# Editing a minibinder against a YlxR domain-containing protein

The binder covers a largely basic surface of its target, a YlxR domain-containing protein. This surface joins an extended N-terminal segment, strands bearing several arginines, and a loop that presents histidine, glycine, arginine and serine in succession.

Target sequence: MKKHIPIRMCIVCKNRFEQNMLFRFKVVLGDIVPKAEHGRSGYLCQNCIEREDKVLQKAFSKICKNLNTKITQQGLKEIFLNGKD

Starting minibinder, 93 residues: PSLEELLDKVLSPESIKMAKKFAKENGFTLTESDLKKIFKIAVKAVKENGMDFDDALDYGFFKVMGIQVVNPPDMLYDLLENNGISFLDLVNQ

Co-folded model of the target and the binder:
Amino acid sequence: MKKHIPIRMCIVCKNRFEQNMLFRFKVVLGDIVPKAEHGRSGYLCQNCIEREDKVLQKAFSKICKNLNTKITQQGLKEIFLNGKD
Amino acid sequence: PSLEELLDKVLSPESIKMAKKFAKENGFTLTESDLKKIFKIAVKAVKENGMDFDDALDYGFFKVMGIQVVNPPDMLYDLLENNGISFLDLVNQ
Repeated sequence: MKKHIPIRMCIVCKNRFEQNMLFRFKVVLGDIVPKAEHGRSGYLCQNCIEREDKVLQKAFSKICKNLNTKITQQGLKEIFLNGKD
Repeated sequence: PSLEELLDKVLSPESIKMAKKFAKENGFTLTESDLKKIFKIAVKAVKENGMDFDDALDYGFFKVMGIQVVNPPDMLYDLLENNGISFLDLVNQ
């Protein structure tokens, strides 16, 4: 049987990537978290995490209108790179 | 409510219309029977294997349809949310 590798779209650039090449996150009560028990996931590519705060904020605001925190490049890097499991 | 009863609510005429539009845009056909199988397989994957919700929905879609489509869980979540039902509601049956 052919191995299935999910393809997802980066919320910023809209390019397609294999899921394992993307930062995966969920929005839980307005917070961006790298892992949660339930809920839909969003995806951010490794190039786009380097984008300007304004670009990142716009993309995340489109997927969640009631974000609790300001979206910044540094904040996202702390979530995805410093909390790496 | 039973899993079958919830699936009947999720698969309203509007939801089937949305799913068929998604299928047409991606060049395949998708039936109500396919959708029921997809959700049932996804629920089983969560309950038996502890699979993440997105992964379970993707697995169910691929198992039934056998094709590569970008982010099938997103469409499946839309069907659920359109009818005020969560995937967790299905899993808890």

At the start, binder D52, D55 and D58 form salt bridges with the target's R8, R24 and K26 cluster, while binder D74, D78 and E81 surround target R40. A binder loop carrying Q68, V70 and N71 follows the N-terminal segment.

All structures here are computed models, and effects on binding are predicted from them rather than measured. Edits are always in the binder, and each mutant is compared with the parent sequence, meaning the best design so far.

## 1. F53Y

F53Y scores about level with the parent sequence and is not kept. In binder helix 4, F53 rests against target H38. Tyrosine preserves that contact and adds a hydrogen bond to the histidine, with no evident benefit.

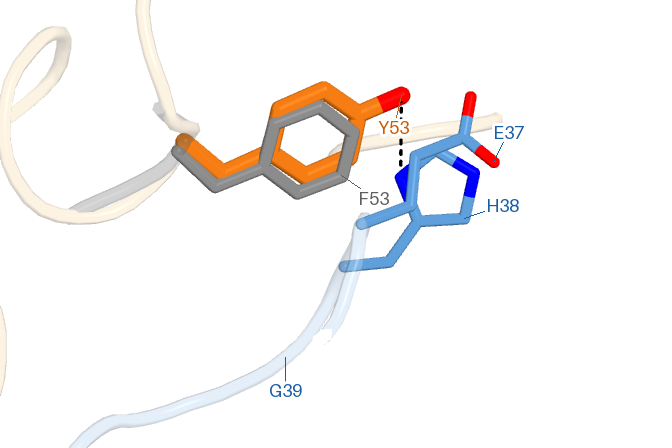
F53Y beside target E37, H38 and G39, with the old side chain in gray, the new one in orange and target residues in blue. These views use one predicted model apiece and draw its polar contacts as dashes; the text counts only contacts that most of the models share.

## 2. F62N+D74E

F62N+D74E leaves predicted binding essentially unchanged, so the parent sequence stands. N62 still touches target H4, but E74 in helix 5 gives up the aspartate's salt bridge and backbone hydrogen bond to target R40. Binder D78 also loses its bridge to R40, and binder Y77 its hydrogen bond to target G39, suggesting that these polar links are dispensable here.

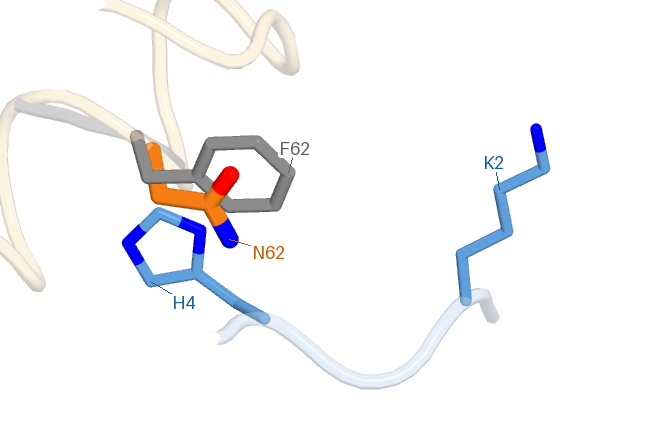
F62N with target K2 and H4.

## 3. Y77F

Y77F scores above the parent sequence and is carried forward. In helix 5, the tyrosine hydrogen-bonds to the backbone of target G39 and lies against R40. Phenylalanine packs against both, and binder D58 gains contact with target H4. The hydroxyl may cost more to strip of water than its bond repays.

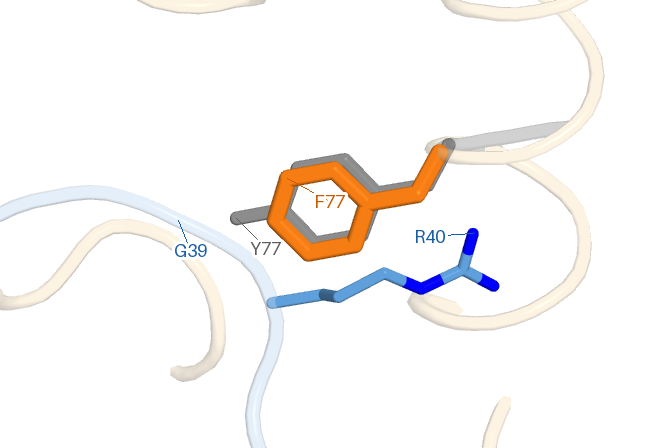
Y77F next to target G39 and R40.

## 4. D54T+F62R

D54T+F62R is predicted to bind worse and is dropped. In the parent sequence, these helix 4 positions contact target S41 and H4, respectively. The mutant cannot be placed reliably, so its contacts are unknown. Removing an acid and adding a base plausibly both disfavor a basic surface, but their effects are not separated.

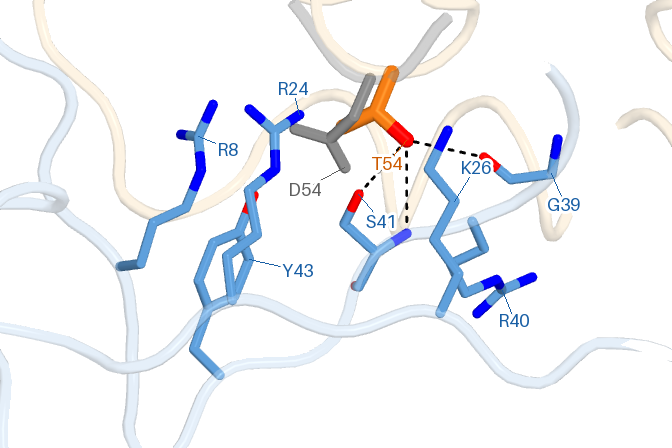
D54T among target R8, R24, K26, S41 and Y43.

## 5. Q68P+V70E

Q68P+V70E gives a predicted loss and is set aside. Proline, with no hydrogen-bond donor, loses the glutamine's bonds to target H4 and the I5 backbone. E70 gains a salt bridge to target R16 but leaves I7, and binder N71 loses its backbone bond to I7. The new charge pair apparently cannot compensate for a loosened loop, although neither edit can be blamed alone.

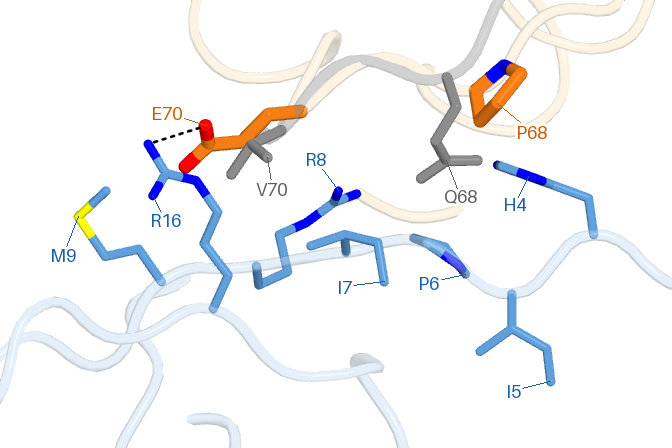
Q68P+V70E along target H4 through M9 and R16.

## 6. F62L

F62L makes no appreciable difference to the prediction and is not retained. Leucine only grazes target H4, where phenylalanine sits against it. Binder D58 also loses packing with H4, and binder D55 a hydrogen bond to target Q19. An aromatic ring at position 62 thus seems unnecessary.

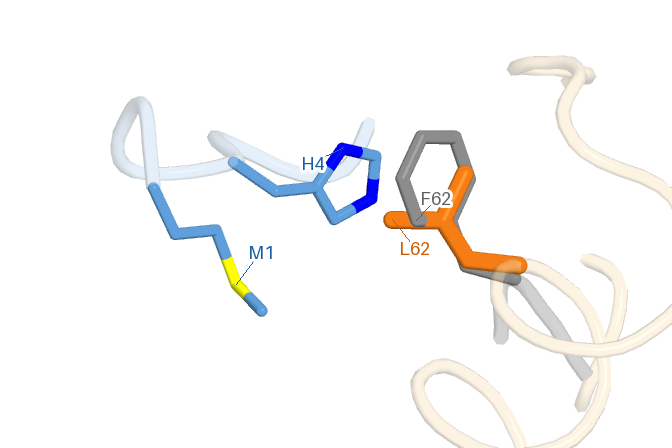
F62L near target M1 and H4.

## 7. F62D

With F62D, the mutant again scores alongside the parent sequence, which stays in place. Aspartate maintains contact with target H4, while hydrogen bonds from binder D55 to target Q19 and binder Q68 to H4 disappear. Position 62 evidently tolerates even a small, charged side chain.

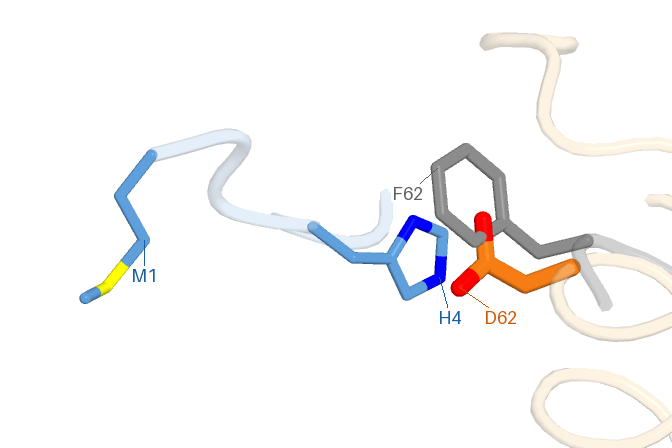
F62D beside target M1 and H4.

## 8. D54L

D54L scores far below the parent sequence and is rejected. Binder D54 sits against target S41, close to several basic side chains, and the leucine mutant has no dependable modelled pose. A hydrophobic group probably suits this polar site poorly, since it offers neither negative charge nor hydrogen bonding.

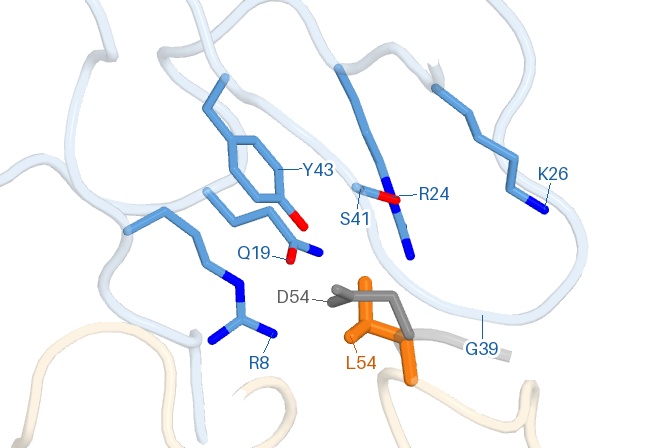
D54L amid target R8, R24, K26, S41 and Y43.

## 9. F53Y+D78K

Predicted binding is worse for F53Y+D78K, and neither edit is kept. In the parent sequence, F53 contacts target H38 and D78 pairs with target R40; the mutant's placement is uncertain. Because F53Y alone is neutral in mutant 1, the likelier cause is D78K, which would put a positive charge beside the arginine.

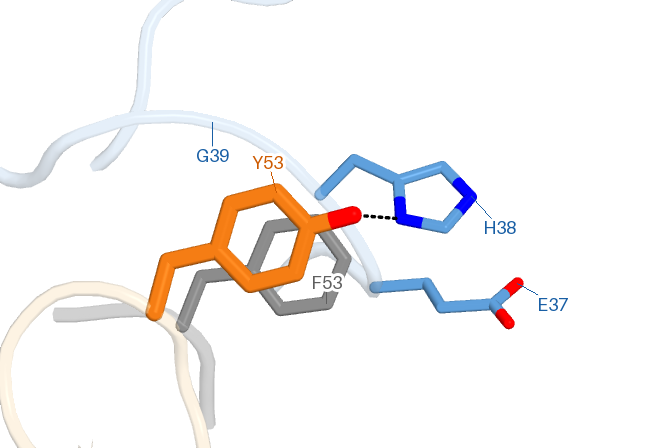
F53Y with target E37, H38 and G39.

## 10. V70M+P73A

V70M+P73A is predicted to bind about as well as the parent sequence and is not adopted. Methionine retains the valine's contacts with target I7 and R16 and also reaches M9. Alanine largely withdraws from target R8, which gains a salt bridge with binder D55 and a hydrogen bond with binder N71. These changes may offset one another.

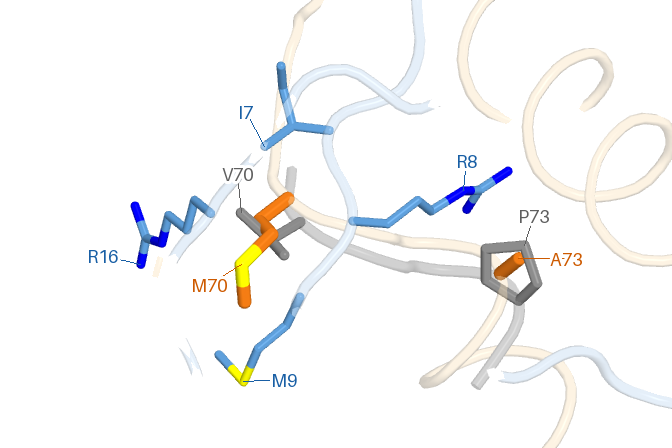
V70M+P73A against target I7, R8, M9 and R16.

## 11. P73A+L88I

P73A+L88I brings neither a predicted gain nor a loss, leaving the parent sequence as it is. In helix 6, isoleucine meets target H38 as leucine does. A73 again has little contact with target R8, while binder D55, D58 and N71 add interactions with that arginine. Binder E81 loses its packing against target R40.

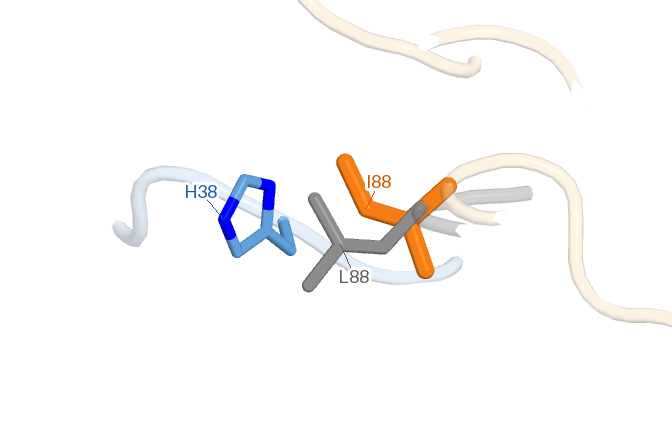
L88I beside target H38.

## 12. F53Y+F62W

F53Y+F62W scores on a par with the parent sequence and is not carried forward. Y53 adds its hydrogen bond to target H38, W62 keeps the contact with target H4, and binder N71 gains a bond to target R8. Larger aromatic side chains and extra hydrogen bonds do not by themselves improve the prediction.

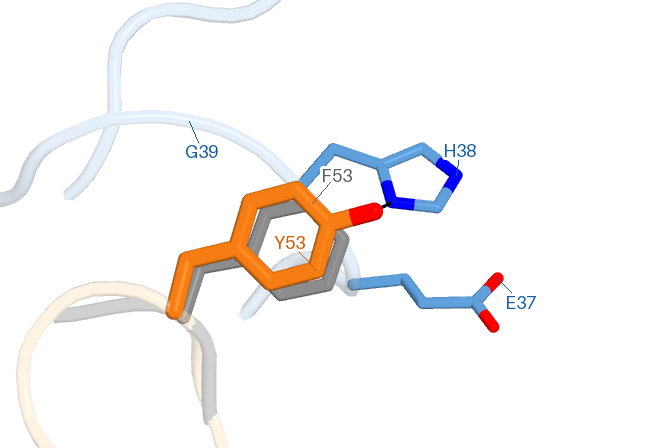
F53Y near target E37, H38 and G39.

## 13. L76F

L76F is neutral in the prediction, and the parent sequence is retained. Neither leucine nor phenylalanine makes a persistent target contact from this helix 5 position, which is consistent with the lack of effect.

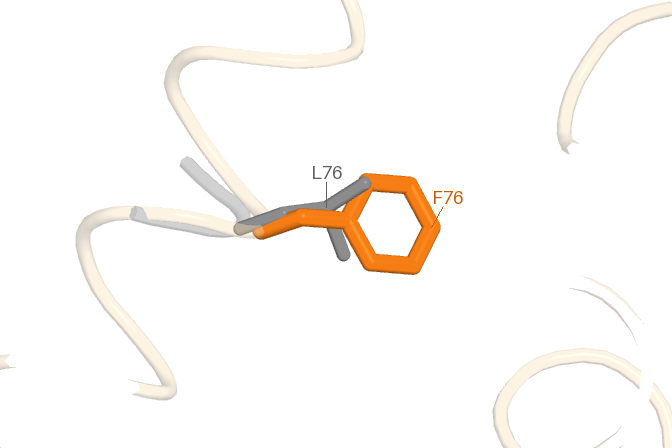
L76F, with no target residue near enough to be drawn.

## 14. D54R

D54R produces a large predicted loss and is discarded. It removes the aspartate lying against target S41, and no reliable bound arrangement emerges. Repulsion from nearby basic residues may contribute, but uncharged leucine also fares very poorly, so loss of the small acidic side chain is the more general explanation.

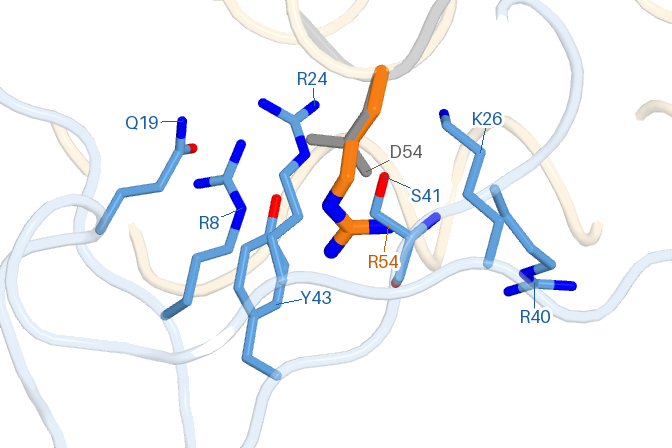
D54R laid onto the earlier design's pose, among target R8, R24, K26, S41 and Y43.

## 15. Q68N

Q68N is predicted to bind better and joins Y77F in the parent sequence. Glutamine hydrogen-bonds to target H4 and the I5 backbone. Asparagine, a methylene shorter, bonds to the backbones of target K3 and I5 and nestles against H4 and I5.

Binder F62 also gains contact with target K3, although binder D55 loses its bond to target Q19 and binder D58 its contact with target P6. The shorter amide appears to fit the extended N-terminal segment more closely.

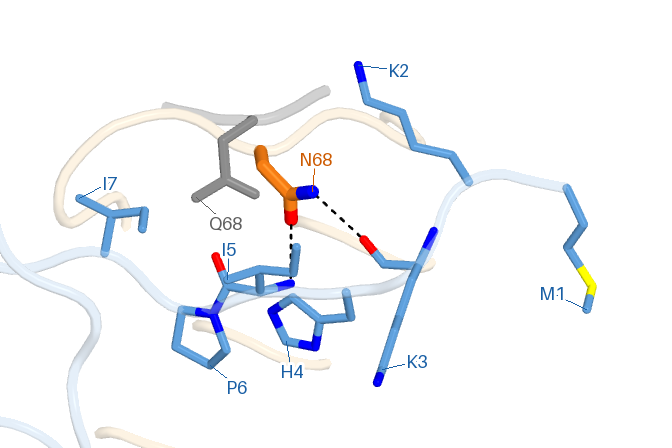
Q68N alongside target M1 through I7.

## 16. F62Y+E81R

F62Y+E81R scores below the parent sequence and is not kept. Binder E81 forms a salt bridge with target R40, whereas R81 finds no lasting partner. Y62 keeps target H4 but loses K3, and binder N68 and V70 shed contacts with target K3, I5 and M9. Given the earlier tolerance at position 62, charge reversal is the more plausible cause, though it is not tested alone.

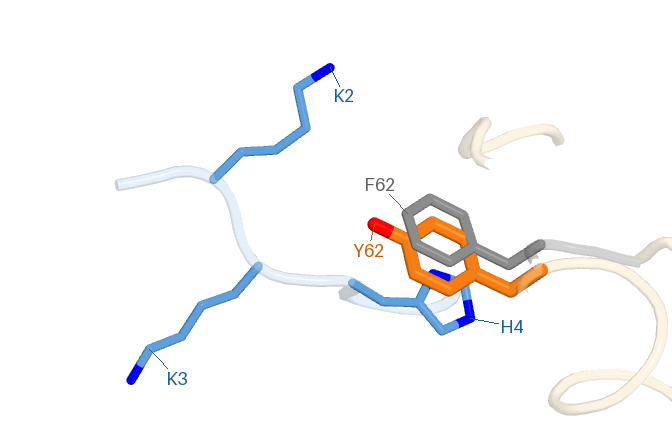
F62Y next to target K2, K3 and H4.

## 17. D52Q+I67K

D52Q+I67K yields a predicted gain, and both loop edits enter the parent sequence. Q52 exchanges the aspartate's salt bridges to target R24 and K26 for a hydrogen bond to K26 and packing against K35 and A36. Binder F53 now touches target E37 and bonds to it backbone to backbone. Binder D54 gains a salt bridge to target K26 while losing its R8 bridge, Y43 hydrogen bond and S41 packing.

Position 67 only brushes target K2 before and after. The rearrangement points toward D52Q, but no mutant separates the edits, so the gain belongs to the pair.

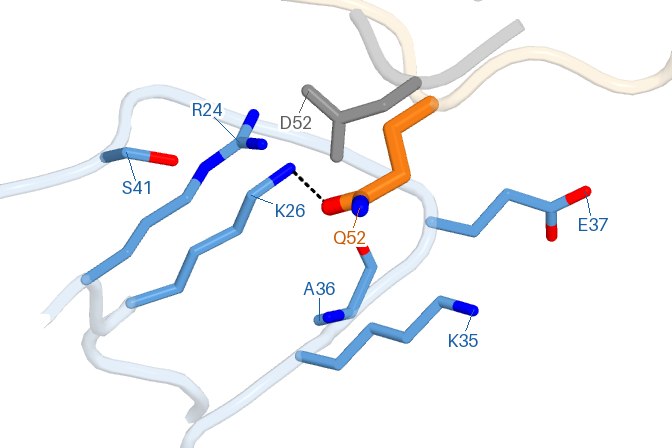
D52Q with target R24, K26, K35, A36 and E37.

## 18. F77Y

F77Y, which restores the starting residue, scores far below the parent sequence, so F77 stays. Tyrosine regains the hydrogen bond to the target G39 backbone and still lies against G39 and R40. Elsewhere, binder Q52 shifts from target K26 and K35 toward R24, E37 and the A36 backbone. The local contacts do not explain the size of the loss, but its direction agrees with mutant 3.

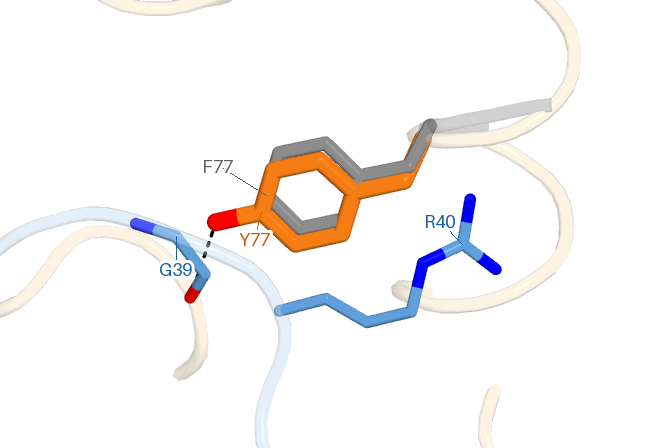
F77Y beside target G39 and R40.

## The final design and what the target favors

The best design is mutant 17, which carries D52Q+I67K+Q68N+Y77F. It scores far above the starting design, and its interface is predicted with confidence.

Final sequence: PSLEELLDKVLSPESIKMAKKFAKENGFTLTESDLKKIFKIAVKAVKENGMQFDDALDYGFFKVMGKNVVNPPDMLFDLLENNGISFLDLVNQ

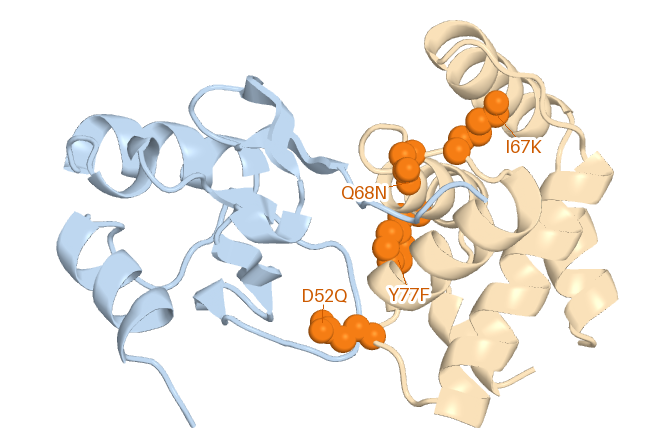
The final complex, with the target in pale blue, the binder in pale orange and side chains that differ from the start as orange spheres.

The predictions favor acidic side chains facing the target's basic clusters. The clearest case is binder D54, which in the final model bridges target R24 and K26 and hydrogen-bonds to S41; every mutant replacing it scores lower. Binder D55 and D58 pair with target R24 and R8, and binder D74, D78 and E81 with target R40. Not every salt bridge is needed: neutral Q52, introduced together with K67, is favored.

Along the target's N-terminal segment, the models favor a short amide at binder position 68, a nonpolar side chain at 70, and an intact backbone bond between binder N71 and target I7. Against target G39 and R40, they prefer phenylalanine at binder position 77. Target H38 accepts phenylalanine or tyrosine at binder position 53 and leucine or isoleucine at 88, while binder positions 62, 73 and 76 allow some variation.

The predictions argue against leucine or arginine at binder position 54 and a ring hydroxyl at 77. On the weaker evidence of paired edits, they also disfavor positive charges at 78 or 81, and proline at 68 combined with glutamate at 70.